# Fitting an antibody to a loop on an amino acid decarboxylase

An asparagine sits in a surface loop of this target, an amino acid decarboxylase from Verrucomicrobiota. Its amide can donate and accept hydrogen bonds, and both chains of the starting antibody Fv reach it. All structures and outcomes here are computed predictions, not experimental measurements.

Target sequence, possibly a single domain: MDYGIQLGRRFRALKAWVIWRSLGRQGIMARLREQIRLANLLADWIKTDNRFELAARVSMGVVCFRFVGANEKKLDNLNSELVEQINASGRAYLTQTKLRGRTVMRVGFGNVLTTEGHVRKVWQIIQETASKL

Starting Fv: VH: EVQLQESGPSLVKPSQTLSLTCSVTGDSVTSSRWSWIRKFPGNKLEYMGYIDTVESTSYHPSLKSRISITRDTSKNQYYLQLNSVTTEDTATYYCARRGDMYWGQGTSVTVSS VL: DIVLTQSPATLSVTPGDSVSLSCRASQSVIKYLHWYQQKSHESPRLLIKYATELESGIPSRFSGSGSGTDFTLSINSVETEDFGMYFCQQLARFPYTFGGGTKLEIK

Predicted starting complex, target first:
Amino acid sequence: MDYGIQLGRRFRALKAWVIWRSLGRQGIMARLREQIRLANLLADWIKTDNRFELAARVSMGVVCFRFVGANEKKLDNLNSELVEQINASGRAYLTQTKLRGRTVMRVGFGNVLTTEGHVRKVWQIIQETASKL
Amino acid sequence: EVQLQESGPSLVKPSQTLSLTCSVTGDSVTSSRWSWIRKFPGNKLEYMGYIDTVESTSYHPSLKSRISITRDTSKNQYYLQLNSVTTEDTATYYCARRGDMYWGQGTSVTVSS
Amino acid sequence: DIVLTQSPATLSVTPGDSVSLSCRASQSVIKYLHWYQQKSHESPRLLIKYATELESGIPSRFSGSGSGTDFTLSINSVETEDFGMYFCQQLARFPYTFGGGTKLEIK
């Protein structure tokens, strides 16, 4: 029975875990506030570009938007194409979904979009890719 | 076929609020981006701002502190409010879909005491 | 803001002439530039969208070219109904600014 060794490691791990949890809770709350700020920042940038429109109100780290820089009948295919090309670049990840029968793009904040610089780069990639449509 | 018609006062006194209505037929105010654009004496055009399909607004930076664009889906209308007007706000005001495709007839507004 | 500079300010022509109107942007607008015609006491009418696409119902004598910062509206064989003001508008970056216009007049 290896209880003595595990107890010693568990005690140090417990101490580290308590420190991590206390520090991480404050850090997690700050990160969530920053993710909301970054989502709204991206939404504001999207509103400045006539080729795009928001598809939903910004909600808890998710931005939904749609490319609208072409004739209406082409837009669903172009939005799917845009997501596919951006994701194929390997430098950003978007998802697509349907809202009210229209194909839209989603950006989720969390794992990848942690700084204003990251968000700005993703927006630049979206804009550059849309220019090639 | 989409039609846009501006309505509101033709004369407003300085420091008052200019309020204009755009009545939309042939389309829904919830399915497009709707703009206000004005043309000053001397043929200078200014894109004032828009309201989008989720009621998010964008305003020209020079107007941001005193402009409001809203909509009413039950009346199929959208509105411009411009607070604290001066004579520099004298212009012909247009509503437009997507800022570029279908324009209303325009309404002339004079700001004068 | 992106500044659009239109030239010439006035262009005097005889019906039947072919003309070109210039619009230059202070920074790239890619292809997101529209051309409008406005006659006296009328609303602007969209002629060309996305730099080169002729709007439905616009005569084929109108055409657009250019990308980036330099754009041209061409009218092949001007007709008497073509006289009036011509504006460009960029739609790449808010605020979606307009040029100062070119007046096309008879001479």

HC and LC mark residues of the antibody's heavy and light chains, numbered sequentially along each chain. Unmarked residues, such as that asparagine, Asn50, belong to the target. Each variant is made from, and compared with, the best design so far, called the baseline.

## CDR-L3 and CDR-H2 near Asn50

LC Leu91→Arg replaces a CDR-L3 side chain that packs against Asn50. The variant ranks worse. No reliable binding mode emerges, so its contacts are unknown, but a long, charged side chain may be hard to accommodate here.

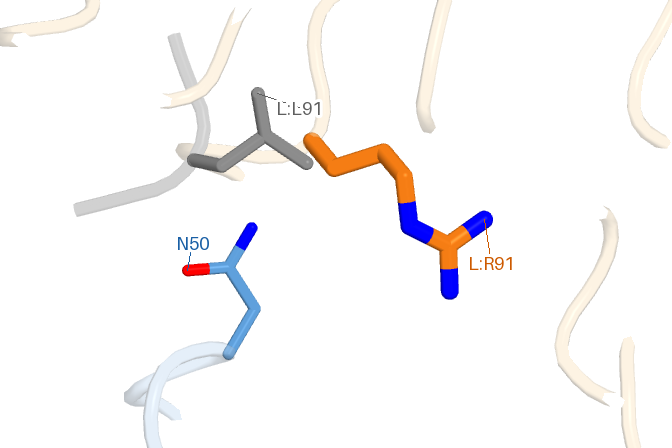
LC Leu91→Arg beside Asn50, with the old side chain in gray, the new one in orange and target residues in blue. The close-ups each come from a single predicted structure, whose polar contacts are dashed; some don't hold up in repeat predictions, and the text doesn't count them.

LC Leu91→Tyr puts an aromatic ring at the same contact, and the ranking hardly moves. The tyrosine packs on Asn50 and hydrogen-bonds to it through its backbone. However, LC Tyr96 loses its packing on Thr48 and its bonds to the Lys47 and Thr48 backbone, perhaps cancelling the gain. The baseline stays.

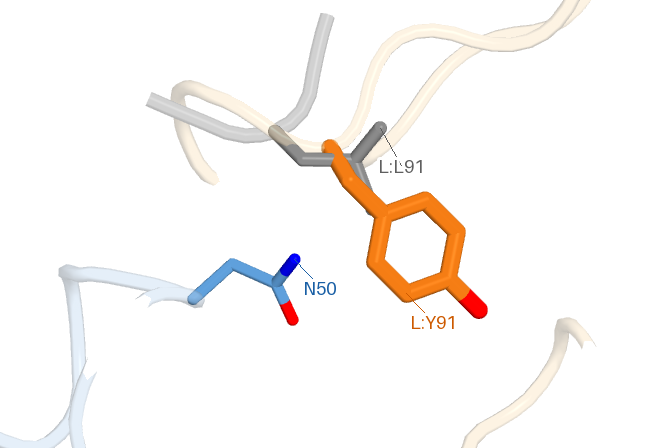
LC Leu91→Tyr with target Asn50.

In CDR-H2, HC Ser58→Leu enlarges a residue that only grazes Lys47. This variant ranks better and becomes the baseline. The leucine packs against the helical residues Lys47 and Thr48. Although both are polar, the lysine's methylene chain and the threonine's methyl group offer nonpolar surface, which probably suits leucine. Elsewhere, HC Arg98 gains a hydrogen bond to the Asn50 backbone, while LC Tyr96 loses its bond to the Lys47 backbone.

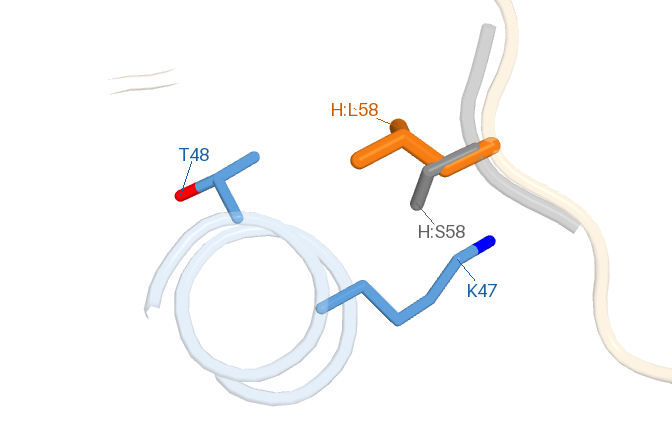
HC Ser58→Leu with target Lys47 and Thr48.

LC Leu91→Phe again alters the side chain resting on Asn50. It ranks level with the baseline and is set aside. Packing on Asn50 persists and LC Tyr50 gains contact with Ala70, but HC Leu58 slips off Lys47. LC position 91 seems to tolerate large uncharged residues without rewarding the extra bulk.

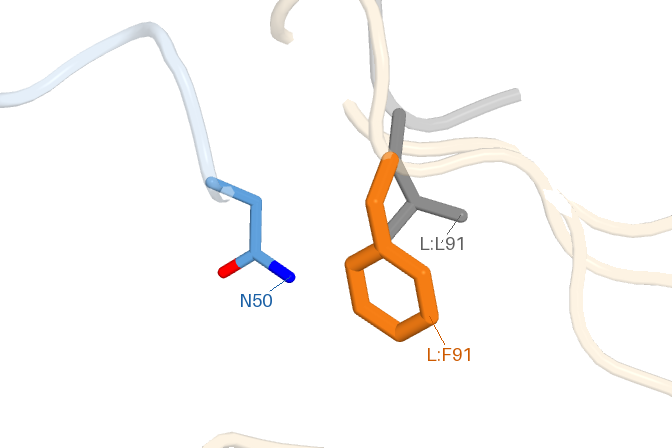
LC Leu91→Phe with target Asn50.

## Polar contacts of the heavy chain

HC Ser56→Glu replaces a serine that hydrogen-bonds to Lys47. The ranking is essentially unchanged, and the serine stays. Glutamate forms salt bridges with Lys47 and Arg57 and packs on Leu54. These look attractive, but surface salt bridges often barely repay the cost of stripping water from their charges, which may be the case here.

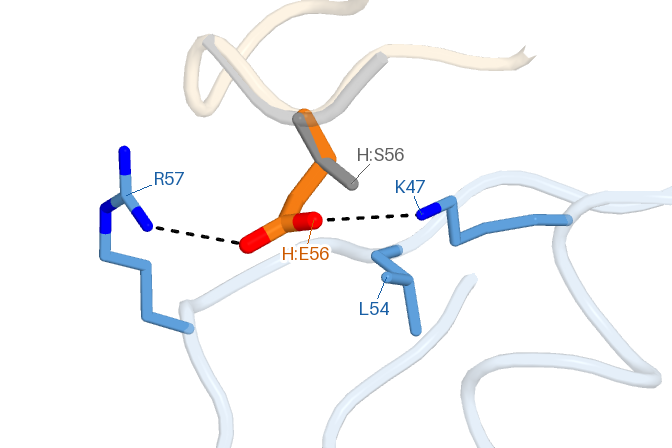
HC Ser56→Glu with target Lys47, Leu54 and Arg57.

HC Arg33→Phe removes a CDR-H1 arginine that hydrogen-bonds to Asn50 and the backbone of Phe52. The variant ranks far worse and has no dependable predicted placement on the target. A phenyl ring cannot donate these bonds, so the arginine's polar tip is probably an important anchor.

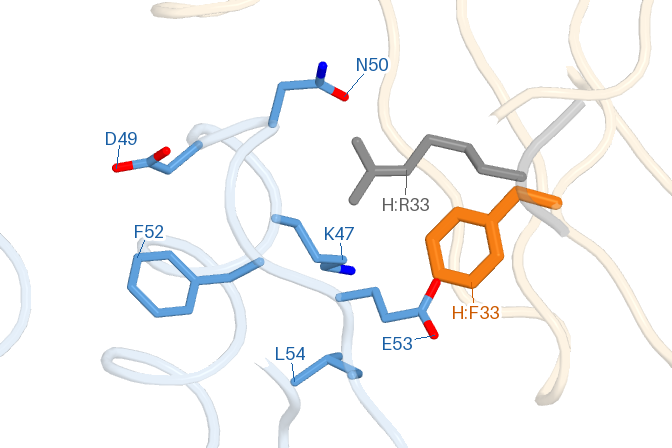
HC Arg33→Phe with the target stretch around Asn50, Phe52 and Glu53.

HC Ser56→Phe exchanges the hydroxyl bonded to Lys47 for a ring. The ranking falls steeply, and the complex cannot be modelled with confidence. Since serine and glutamate both fit, this position likely needs a polar partner for the lysine, or lacks room for a rigid aromatic group.

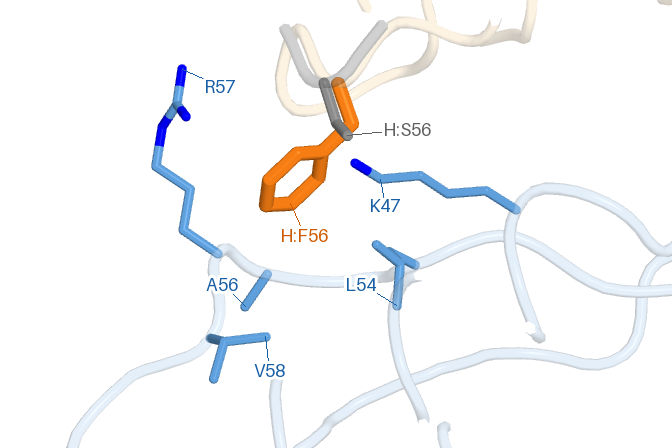
HC Ser56→Phe with target residues including Lys47, Leu54 and Arg57.

## The tyrosine at position 50 of each chain

LC Tyr50→Trp enlarges a CDR-L2 residue that only brushes Asn50 and Gly69. It ranks neither better nor worse and is not retained. Tryptophan packs on Gly69 and Ala70 and hydrogen-bonds to the Gly69 backbone, while LC Lys31 gains a bond to the Leu133 backbone. The contacts alone do not explain why these additions bring no advantage.

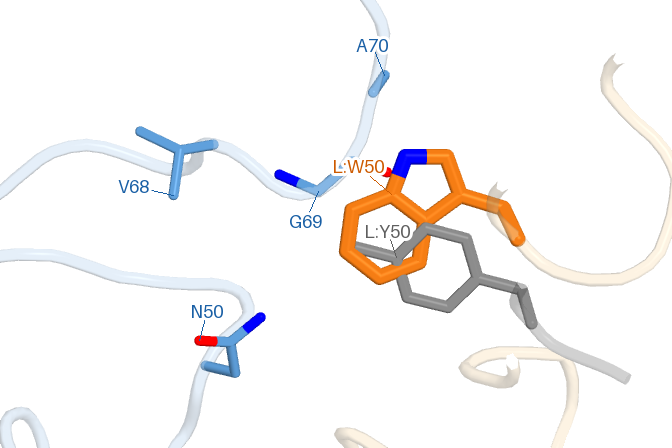
LC Tyr50→Trp with target Asn50, Val68, Gly69 and Ala70.

HC Tyr50→Gln changes a CDR-H2 tyrosine that packs on Lys47 and hydrogen-bonds to its backbone. The result ranks far worse. Glutamine scarcely reaches Lys47, and the surrounding network shifts: HC Arg33 trades its Asn50 bond for a salt bridge with Glu53, and HC Arg98 bonds to the side chain of Asn50 instead of its backbone. The tyrosine probably supplies a combination of reach and flat packing surface that the shorter, flexible amide lacks.

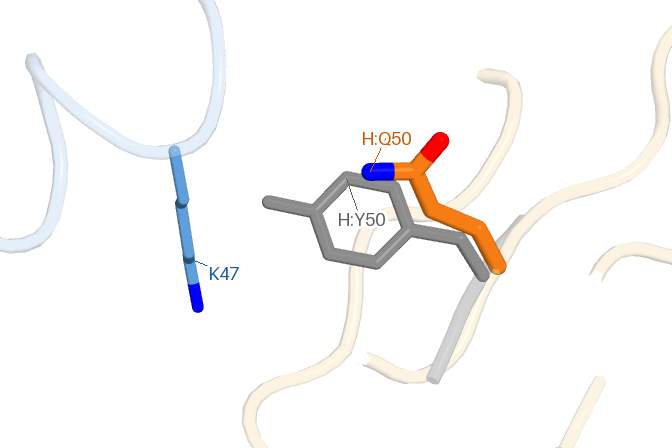
HC Tyr50→Gln with target Lys47.

LC Tyr50→Ile substitutes a branched aliphatic group at the faint contact with Asn50 and Gly69. The variant ranks about the same, leaving the baseline in place. Isoleucine only skims Gly69, while HC Ser56 gains packing on Lys47 and LC Lys31 bonds to the Leu133 backbone. With tryptophan and isoleucine both tolerated, this position appears to contribute little.

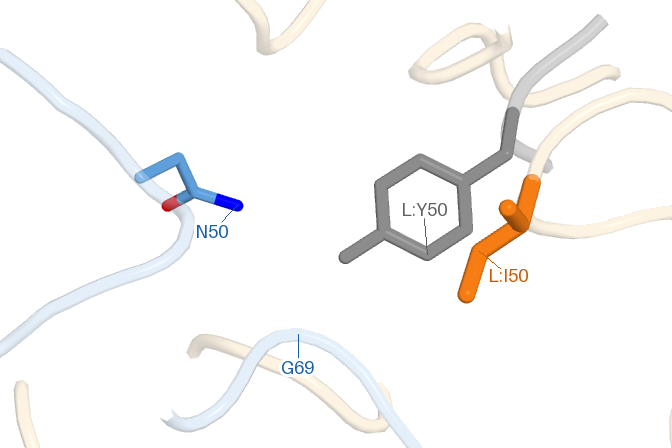
LC Tyr50→Ile with target Asn50 and Gly69.

## The light-chain loops and their CDR-H2 neighbour

LC Ala92→Leu extends a CDR-L3 residue that has only marginal contact with Thr48. It ranks better, and the baseline now carries this mutation too. The leucine packs on Arg51, and its backbone hydrogen-bonds to that of Asn50. LC Tyr32 loses a hydrogen bond to Arg51, but new packing appears between HC Val54 and Arg57, HC Ser56 and Lys47, and LC Ile30 and Ser131. Leucine plausibly covers the arginine's nonpolar stem and helps seat the loop.

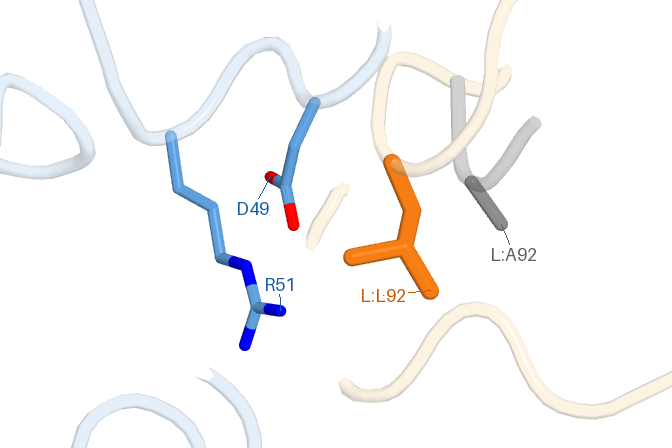
LC Ala92→Leu with target Asp49 and Arg51.

HC Leu58→Ser restores the original residue where leucine currently packs on Thr48. The reversion ranks far worse and is dropped. Serine makes only slight contact with Lys47, and HC Ser56 loses its packing on that lysine. Together with the forward mutation, this supports a need for nonpolar bulk against the helix.

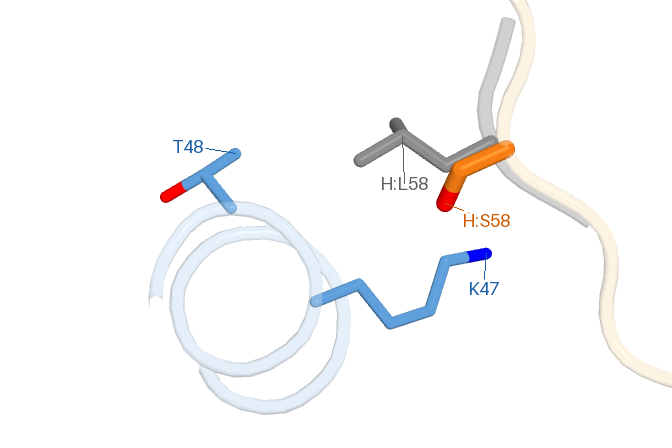
HC Leu58→Ser with target Lys47 and Thr48.

LC Tyr96→Leu replaces a ring that, in the current baseline, packs on Asn50 and hydrogen-bonds to its backbone. The variant ranks better and takes over as the baseline. Leucine keeps the packing without the bond, and the HC Ser31 backbone gains a hydrogen bond to Arg102. Packing is lost between HC Val54 and Arg57, HC Ser56 and Lys47, and LC Leu91 and Asn50. A smaller side chain may let the Fv settle more comfortably, although the contacts give no clear explanation.

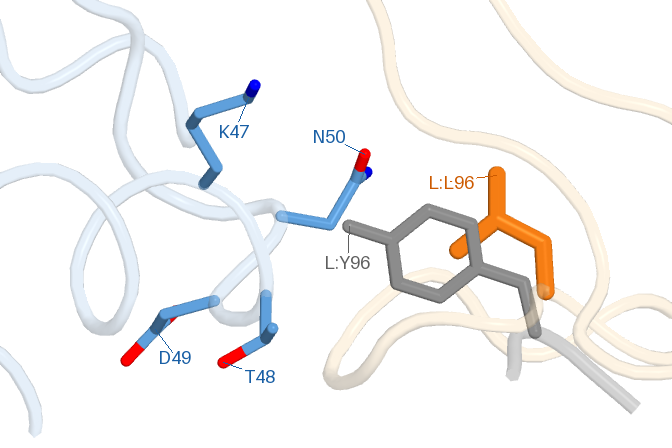
LC Tyr96→Leu with target Lys47, Thr48, Asp49 and Asn50.

LC Tyr50→Leu changes a residue that by now packs on Gly69 and Ala70 and hydrogen-bonds to the Ala70 backbone. There is no appreciable change in rank, so tyrosine remains. Leucine touches both residues only lightly, and LC Lys49 loses its bond to Asn71. Giving up these contacts at no evident cost again suggests that this loop is peripheral.

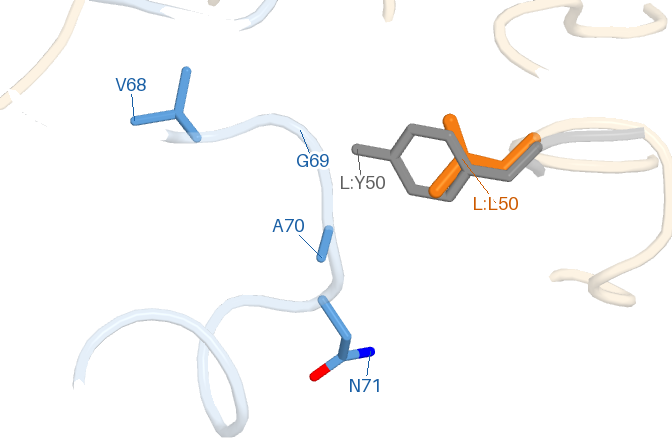
LC Tyr50→Leu with target Val68, Gly69, Ala70 and Asn71.

## The interface as a whole

The best design carries HC Ser58→Leu / LC Ala92→Leu / LC Tyr96→Leu. It ranks far better than the starting Fv, and its interface is predicted with confidence.

Final Fv: VH: EVQLQESGPSLVKPSQTLSLTCSVTGDSVTSSRWSWIRKFPGNKLEYMGYIDTVESTLYHPSLKSRISITRDTSKNQYYLQLNSVTTEDTATYYCARRGDMYWGQGTSVTVSS VL: DIVLTQSPATLSVTPGDSVSLSCRASQSVIKYLHWYQQKSHESPRLLIKYATELESGIPSRFSGSGSGTDFTLSINSVETEDFGMYFCQQLLRFPLTFGGGTKLEIK

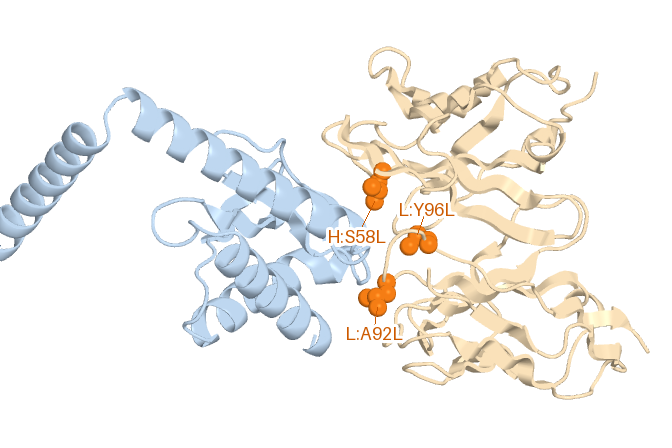
The final complex, with the target in pale blue, the binder in pale orange and the side chains that differ from the start as orange spheres.

The predictions favor a binder centred on the stretch from Lys47 to Phe52. For polar anchors, they favor HC Arg33 bonding to Asn50 and the Phe52 backbone, HC Tyr50 reaching the Lys47 backbone, and serine or glutamate at HC position 56 facing that lysine. Around these, they favor medium-sized nonpolar side chains: HC Leu58 on Lys47 and Thr48, LC Leu92 on Arg51, and LC Leu96 on Asn50.

LC position 91 accepts leucine or the aromatic residues tried, and LC position 50 is similarly permissive. The predictions argue against arginine at LC position 91, phenylalanine at HC position 33 or 56, glutamine at HC position 50 and serine at HC position 58. Extra salt bridges at Arg57 or closer contact with the Gly69 loop bring no predicted gain in binding.